# A nanobody against the helical surface of NimR

The nanobody in this study covered a mostly helical surface of the AraC/XylS-type helix-turn-helix domain of NimR, a transcriptional regulator from Escherichia coli. The surface joined the domain's first helix to helices and a short loop further along the chain, mixing nonpolar side chains with polar and charged ones.

Target sequence: PKIRTMVEMMAKGPVEWGALGQWAGFFAMSERNLARLIVKETGLSFRQWRQQLQLIMALQGLVKGDTVQKVAHTLGYDSTTAFITMFKKGLGQTPGRYIAR

Starting nanobody: QVQLVESGGGSVQAGGSLRLSCAASGKDIIFALRGWFRQAPGKEREGVAALNTLLGTTYYADSVKGRFTVSLDNAKNTVYLQMNSLKPEDTALYYCAAALLFTNNALRESFYHYWGQGTQVTVSA

Backbone model:
């Protein structure tokens, strides 16, 4: 299915963080139909689902030993503080505390 | 190079208990879902239990609720399925599986990309 393909492409190499329209174009679908498919298959909006991807990518970098600053930069955050805020809202703990648990 | 290896299968009489283990190898990979599936002879594979490793949320098929418990040991990267009050209907080949991303359809096998080889559980009447 298309959702599995998106996950596999993101996990295997250069990650495309593109907007819904870029993915819709890749699959030759309308944005509306792809958005509906994502909700049907995951129970999450595209934005929520993409945020989960960001959290997973952040964790992968932290587990590899990347600094919080490097991870924030790689994900496109303007500041480490903004990244920490997003991470804490998503997983309930700061990156440092989450990794230590 | 992700490998999932099940263990703990075997034979038990009805009413008994077994604990299945699933060790994951593969440094630097975080799986948002770890799940257990089973396939009885002549039937389609079905989801049994799953765990959202990021939030700790668990999911169970109705047929096993209250009897089976899924848990995770992060230090060993191992997920467990504690199976209590076993019935002959639980006889099946049990597979562990993992997915990179969370979905609310956590018992739907199509979202799982990594699978073990399976371990047999046999429950005698």
């Amino acid at each position: 299915p298309k959702i599995r393909t998106m996950v596999e492409m993101m996990a295997k190499g250069p990650v495309e963080w593109g907007a819904l329209g870029q993915w819709a174009g890749f699959f030759a679908m309308s944005e509306r139909n792809l958005a509906r498919l994502i909700v049907k298959e995951t129970g999450l909006s595209f934005r929520q689902w993409r945020q989960q991807l960001q959290l997973i990518m952040a964790l992968q970098g932290l587990v590899k030993g990347d600094t919080v600053q490097k991870v924030a930069h790689t994900l496109g955050y303007d500041s480490t503080t903004a990244f920490i805020t997003m991470f804490k809202k998503g997983l309930g703990q700061t990156p440092g505390r989450y990794i230590a648990r | 190079q992700v490998q999932l290896v099940e263990s703990g299968g075997g034979s038990v009489q009805a009413g008994g208990s077994l604990r299945l283990s699933c060790a994951a190898s593969g440094k630097d990979i975080i799986f948002a879902l770890r799940g257990w599936f089973r396939q009885a002879p002549g039937k389609e594979r079905e989801g049994v239990a799953a765990l959202n490793t990021l939030l700790g949320t668990t999911y169970y098929a109705d047929s096993v609720k209250g009897r089976f418990t899924v848990s995770l040991d992060n230090a060993k990267n191992t997920v467990y399925l504690q199976m209590n009050s076993l019935k002959p209907e639980d006889t099946a080949l049990y597979y562990c599986a993992a997915a990179l991303l969370f979905t609310n359809n956590a018992l739907r096998e199509s979202f799982y990309h990594y699978w073990g080889q399976g371990t047999q559980v046999t429950v005698s009447a």

Every structure and outcome here came from computed predictions of the interface, with no affinity measured. Numbering runs sequentially along each chain rather than by an antibody scheme. All changes were made in the binder, and each variant was built on and compared with the best design so far, called the reference.

## The binder's three CDR loops

The first variant carried A32->V/N104->L/N105->R, in CDR1 and CDR3. The starting design could not be placed reliably on NimR, so its residues had no assignable contacts. Here the changes lowered predicted binding. The variant, with two small amides traded for a hydrophobic and a charged side chain, had no reliable placement either.

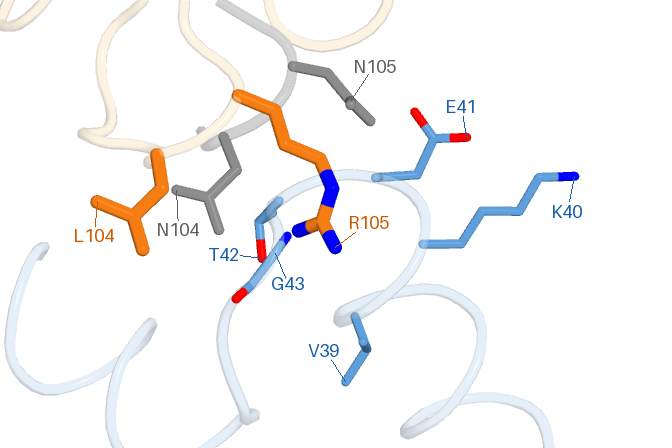
Binder changes N104->L/N105->R near target K40, E41 and T42, with old side chains gray, new ones orange and target residues blue. Throughout, dashed lines are the polar contacts of just the one model drawn; a bond that most other predictions lack is treated as absent in the text.

L54->G/E109->D/S110->G removed side chains from CDR2 and CDR3 and shortened an acidic one. Predicted affinity following these changes turned out lower, and the pose stayed uncertain. Glycines can make loops costlier to order, although no contacts were available to support that explanation.

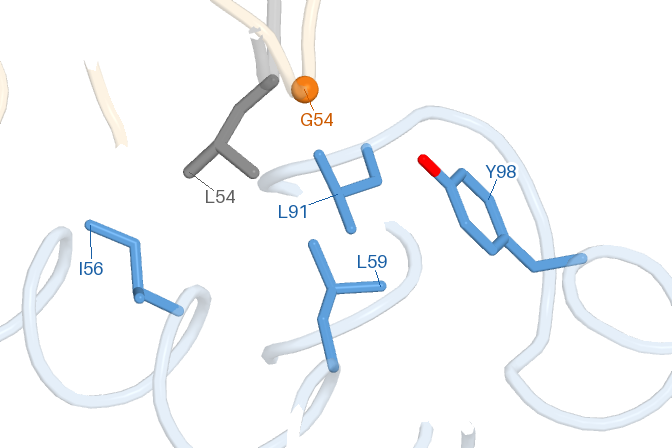
Binder change L54->G near target I56, L59, L91 and Y98.

D28->G/L100->T/T103->I removed a CDR1 charge and rearranged polar and nonpolar groups in CDR3. Under these changes, modelled binding was worse. No dependable complex emerged to show why.

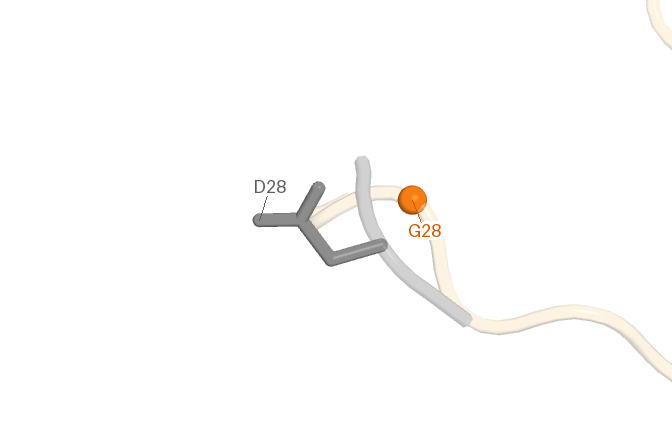
Binder change D28->G, with the old binder laid onto the new pose and no target residue close enough to draw.

I30->K/N104->D/F111->E introduced three charges, two in place of hydrophobic residues. This binder was a weaker predicted hit than the reference. Its placement was unresolved, so the loss of nonpolar surface was only a possible cause.

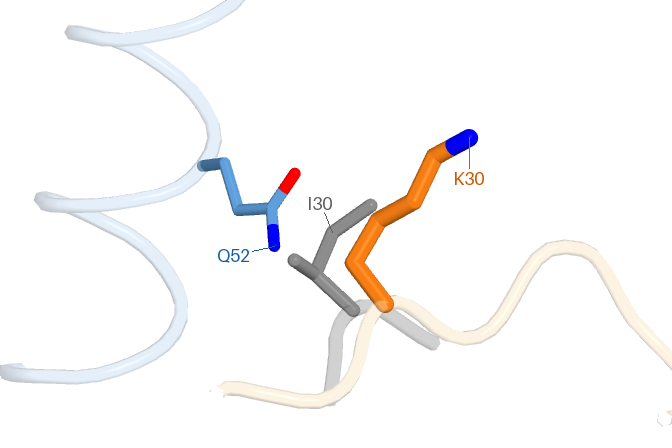
Binder change I30->K near target Q52, with the old binder laid onto the new pose.

L101->V/N104->W shrank one CDR3 side chain and greatly enlarged another. Here the pair reduced computed binding, again without a trustworthy pose to interpret.

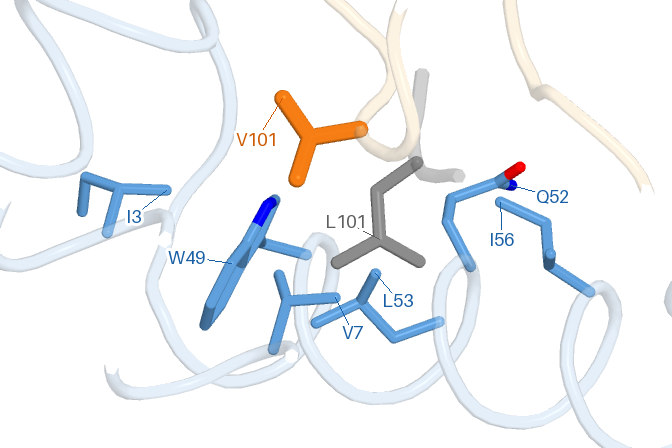
Binder change L101->V near target I3, V7, W49 and L53.

A32->L/L101->I added bulk to CDR1 and moved the branch point of residue 101 toward the backbone. Expected affinity came out lower, and the uncertain geometry offered no explanation. The starting design remained the reference.

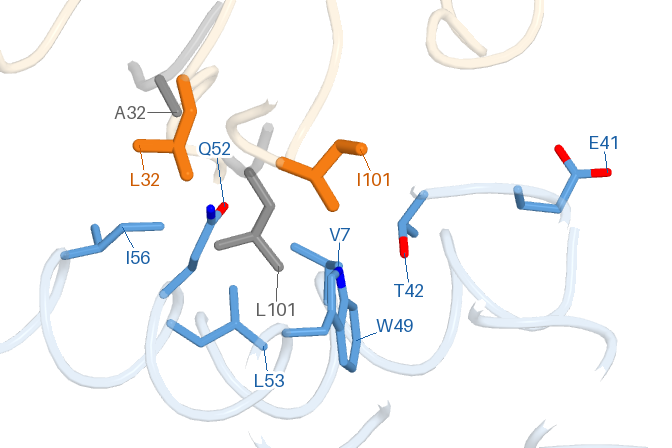
Binder changes A32->L/L101->I near target V7, T42, W49 and I56.

L55->R/L101->F/S110->D put a positive charge in CDR2 and an aromatic ring and a negative charge in CDR3. Under these changes, predicted binding was better, and the variant became the reference. A credible pose appeared, with binder F101 resting against target I3, V7 and W49. Binder R55 only grazed target Q52 and G90, as D110 did target P1 and R4. The fit of a ring into a nonpolar patch was the likeliest reason, though it was not tested alone.

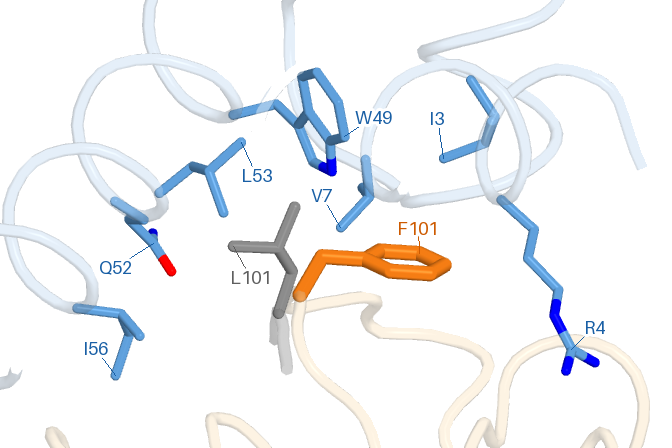
Binder change L101->F near target I3, V7, W49 and L53.

## The target helix from Q52 to V63

The next variant was I30->E/F101->I/N105->D. Binder I30 had lain against target L59, with its backbone hydrogen-bonded to target Q60. F101 had occupied the nonpolar patch, and N105 had bonded to the target backbone at K40 and E41. This binder was a far weaker predicted hit than the reference and lost its defined pose. A carboxylate beside leucine and the missing ring were both plausible causes.

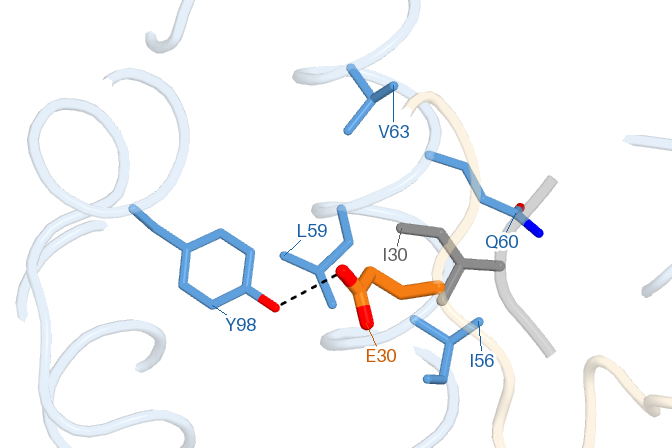
Binder change I30->E near target I56, L59, Q60 and V63.

L54->Q/R55->S/F102->M altered two hydrophobic contacts and one marginal one. Binder L54 had touched target L55, I56 and L91, F102 had met target Q52 and I56, and R55 had hardly engaged. Computed affinity turned out far lower, with no settled pose. A polar amide and a flexible methionine probably covered the area around target I56 less well.

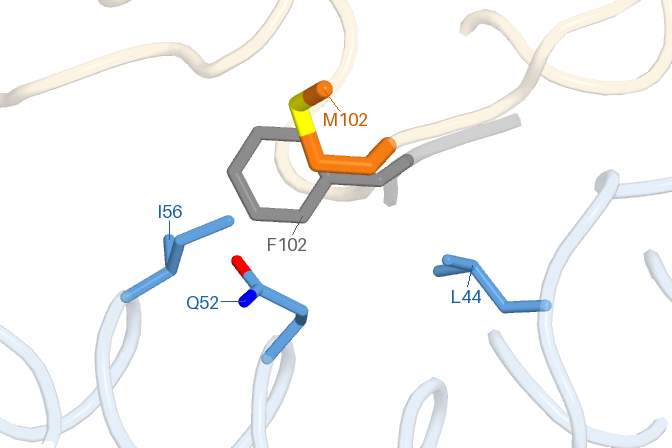
Binder change F102->M near target L44, Q52 and I56.

## The target's first helix and the patch around L91

L100->H/H113->Y changed two CDR3 residues at the edge of contact. L100 had brushed target V7 and L53, and H113 target R4, V7 and E8. Here the changes greatly raised predicted binding, and both were carried into the new reference. H100 packed against target M10 and A11, and Y113 against target E8 and A11. Binder F101 also reached target M6, M10 and T42, although binder T103 lost a hydrogen bond to the backbone of target E41. Together, the new rings probably covered the small alanine and seated CDR3 more closely on the first helix.

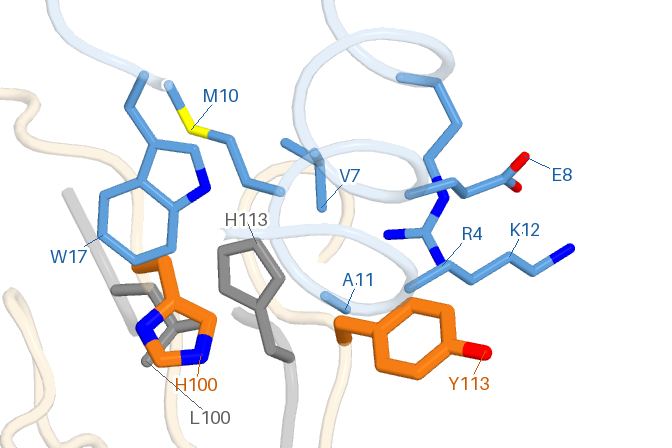
Binder changes L100->H/H113->Y near target V7, E8, M10 and A11.

In L54->V/Y113->N/Y114->H, all three side chains shrank. L54 had contacted target Q52, L55, I56 and L91, Y113 had covered target E8 and A11, and Y114 had skimmed that alanine. Modelled affinity proved far lower. V54 kept only target I56 and L91, N113 scarcely reached target R4 and E8, and H114 made no lasting contact. Binder D28 also lost its hold on target Q60 and V63. Thinner packing on both patches likely contributed.

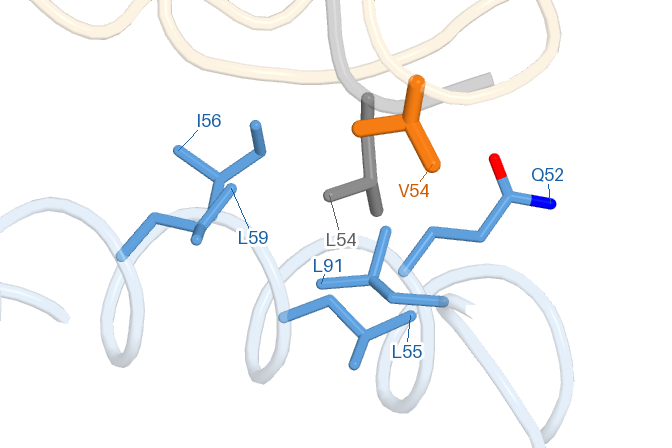
Binder change L54->V near target Q52, L55, I56 and L91.

D28->T/L54->I replaced the same leucine along with D28, which had touched target V63 and bonded through its backbone to target Q60. Under this pair, predicted binding was much worse. T28 retained only target V63, and I54 only target I56. Some contacts formed elsewhere, but binder N52 lost its bond to target Q52, and F101 lost target M6 and M10. Isoleucine, like valine, branches next to the backbone, so leucine's shape seemed to matter beyond its hydrophobicity.

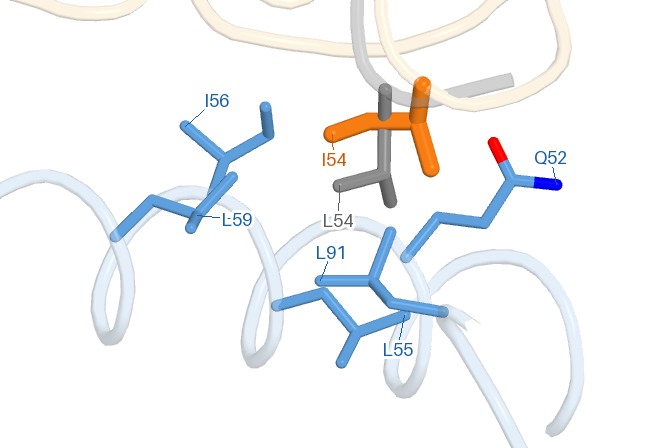
Binder change L54->I near target Q52, L55, I56 and L91.

Y112->S/Y113->L replaced two rings in CDR3. The Y112 backbone had bonded to target R4, while Y113 had rested on target E8 and A11. This binder was a much weaker computed hit than the reference and could not be placed with confidence. Serine could in principle keep a backbone bond, so lost ring packing or an altered loop shape seemed the likelier cause.

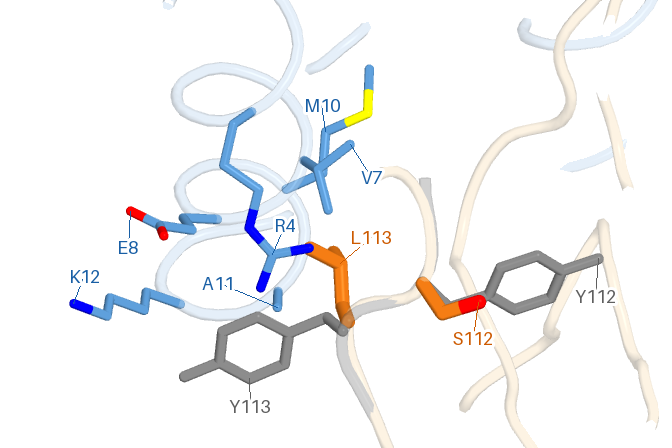
Binder changes Y112->S/Y113->L near target R4, E8 and A11, with the variant laid onto the reference pose.

## CDR3 between target R4 and the stretch from E41 to L44

N104->L/D110->S changed two residues that had bonded through their backbones. N104 had paired with the backbone of target T42 and leaned on target L44, while D110 had bonded to target R4. Here the changes sharply lowered predicted binding, leaving no reliable pose. Asparagine accepts turn geometries that leucine disfavors, which may have mattered, but the contacts did not establish this.

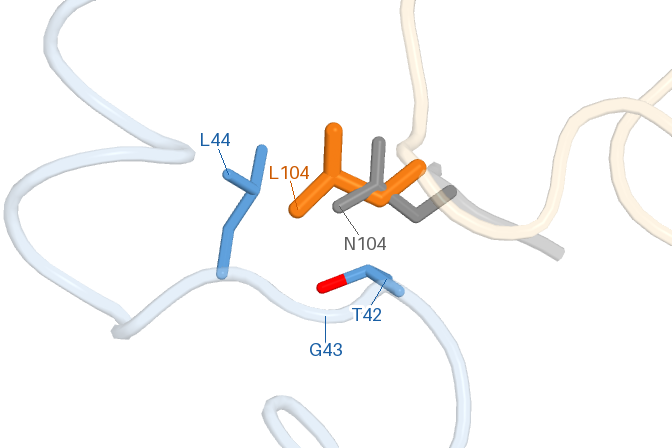
Binder change N104->L near target T42, G43 and L44.

F101->L/D110->S restored two starting residues. F101 had nestled among target I3, M6, V7, M10, I38, T42 and W49, and D110 had held its backbone bond to target R4. Expected affinity turned out far lower. The binder shifted, with L101 against target L44, W49, Q52 and L53, and S110 just reaching target E41. This supported an anchoring role for the phenyl ring without separating it from the change at 110.

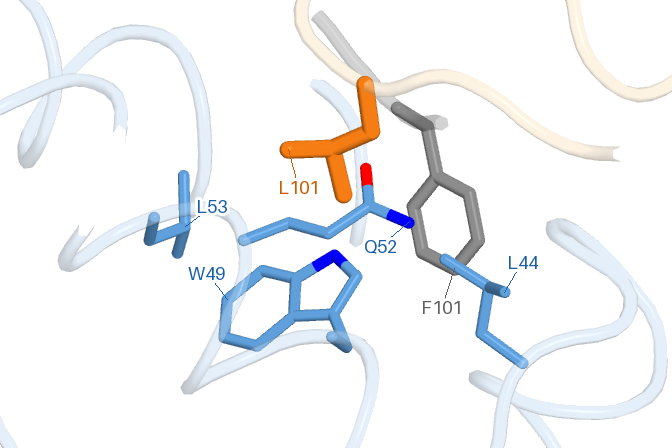
Binder change F101->L near target L44, W49, Q52 and L53, with the old binder laid onto the new pose.

N105->L/R108->K replaced two partners of target E41. N105 had hydrogen-bonded to its backbone, and R108 had formed a salt bridge with its side chain. Under these changes, modelled binding was far worse. Neither new residue kept a steady contact, the pose moved, and CDR1 lost its bonds to target Q60. Leucine's side chain cannot hydrogen-bond, and lysine lacks arginine's reach and forked tip, so retaining the charge was apparently insufficient.

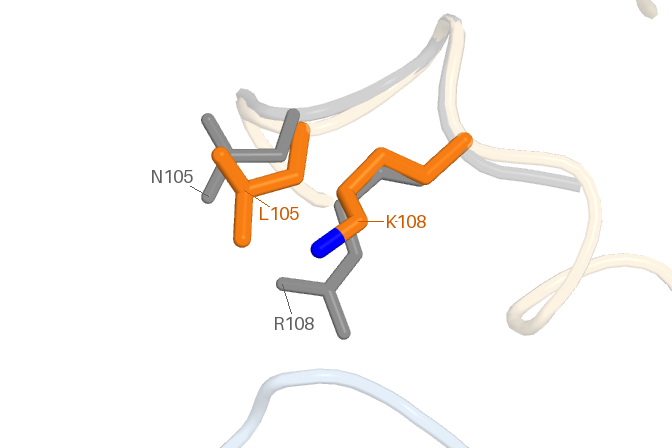
Binder changes N105->L/R108->K, with the old binder laid onto the new pose and no target residue close enough to draw.

## The flanks at target A11 and V63

H100->I/D110->S/Y113->D returned to the first helix, where H100 had met target M10 and A11, D110 target R4, and Y113 target E8 and A11. This binder was a far weaker predicted hit than the reference. I100 packed against target V7, S110 kept the backbone bond, and D113 formed a salt bridge with target R4. Binder D28 and N52 lost contacts across the interface. The new ion pair evidently did not repay the lost packing, perhaps because water competes well for surface charges.

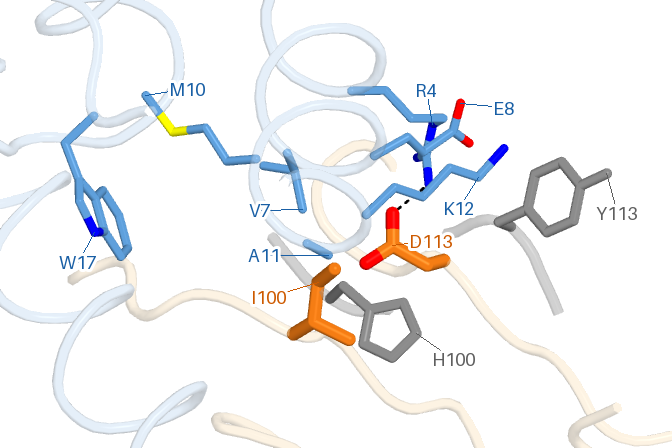
Binder changes H100->I/Y113->D near target R4, V7, E8, M10 and A11.

I30->P/L54->I/D110->L involved all three loops. I30 had touched target I56, L59 and V63 and bonded through its backbone to target Q60. L54 had sat in the target's L91 patch, and D110 had bonded to target R4. Here the changes greatly reduced computed binding, and no dependable pose remained. Proline restricts the backbone and lacks an amide hydrogen, so it may have disrupted CDR1, though either other change could have contributed.

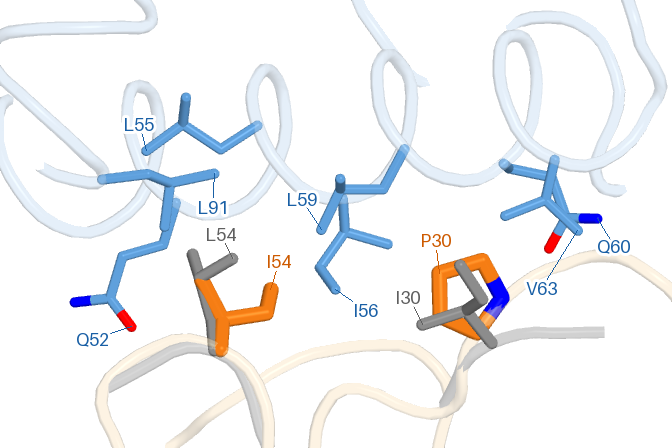
Binder changes I30->P/L54->I near target I56, L59, Q60, V63 and L91, with the variant laid onto the reference pose.

## The whole interface

The best design combined L55->R/L101->F/S110->D with L100->H/H113->Y. It was predicted to bind far better than the start, with moderate confidence in its modelled interface.

Final nanobody: QVQLVESGGGSVQAGGSLRLSCAASGKDIIFALRGWFRQAPGKEREGVAALNTLRGTTYYADSVKGRFTVSLDNAKNTVYLQMNSLKPEDTALYYCAAAHFFTNNALREDFYYYWGQGTQVTVSA

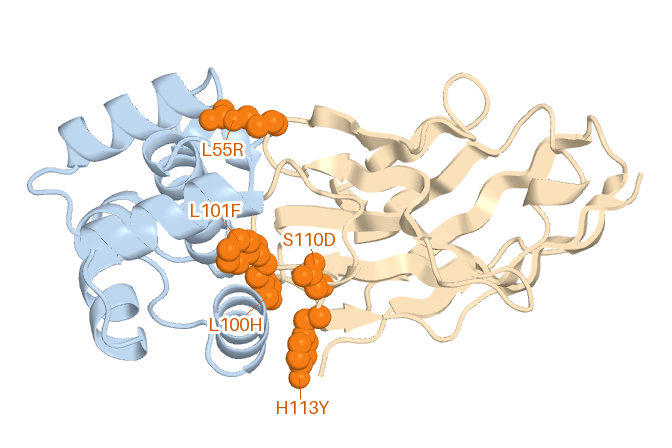
The final complex, with the target pale blue, the binder pale orange and side chains that differ from the start as orange spheres.

Because every variant combined changes, preferences at single positions remained inferences. The predictions favored a phenyl ring at binder 101, set between the target's first helix and its I38, T42 and W49, with the rings of binder H100 and Y113 over target A11. They also favored hydrophobic cover around target I56 from binder I30, L54 and F102.

Polar contacts framed this core. Binder N104 and N105 bonded to the target backbone at T42 and E41, and binder R108 paired with the E41 carboxylate. In CDR2, N52 bonded to target Q52 and R55 to the backbone of target G90. The binder's own backbone met target Q60 through positions 28 and 30, and target R4 through 110 and 112, suggesting that loop shape needed preserving there.

The predictions disfavored binders with aliphatic residues at 101, non-aromatic ones at 102, 112 or 113, polar or beta-branched ones at 54, a charge or proline at 30, or leucine in place of the CDR3 asparagines.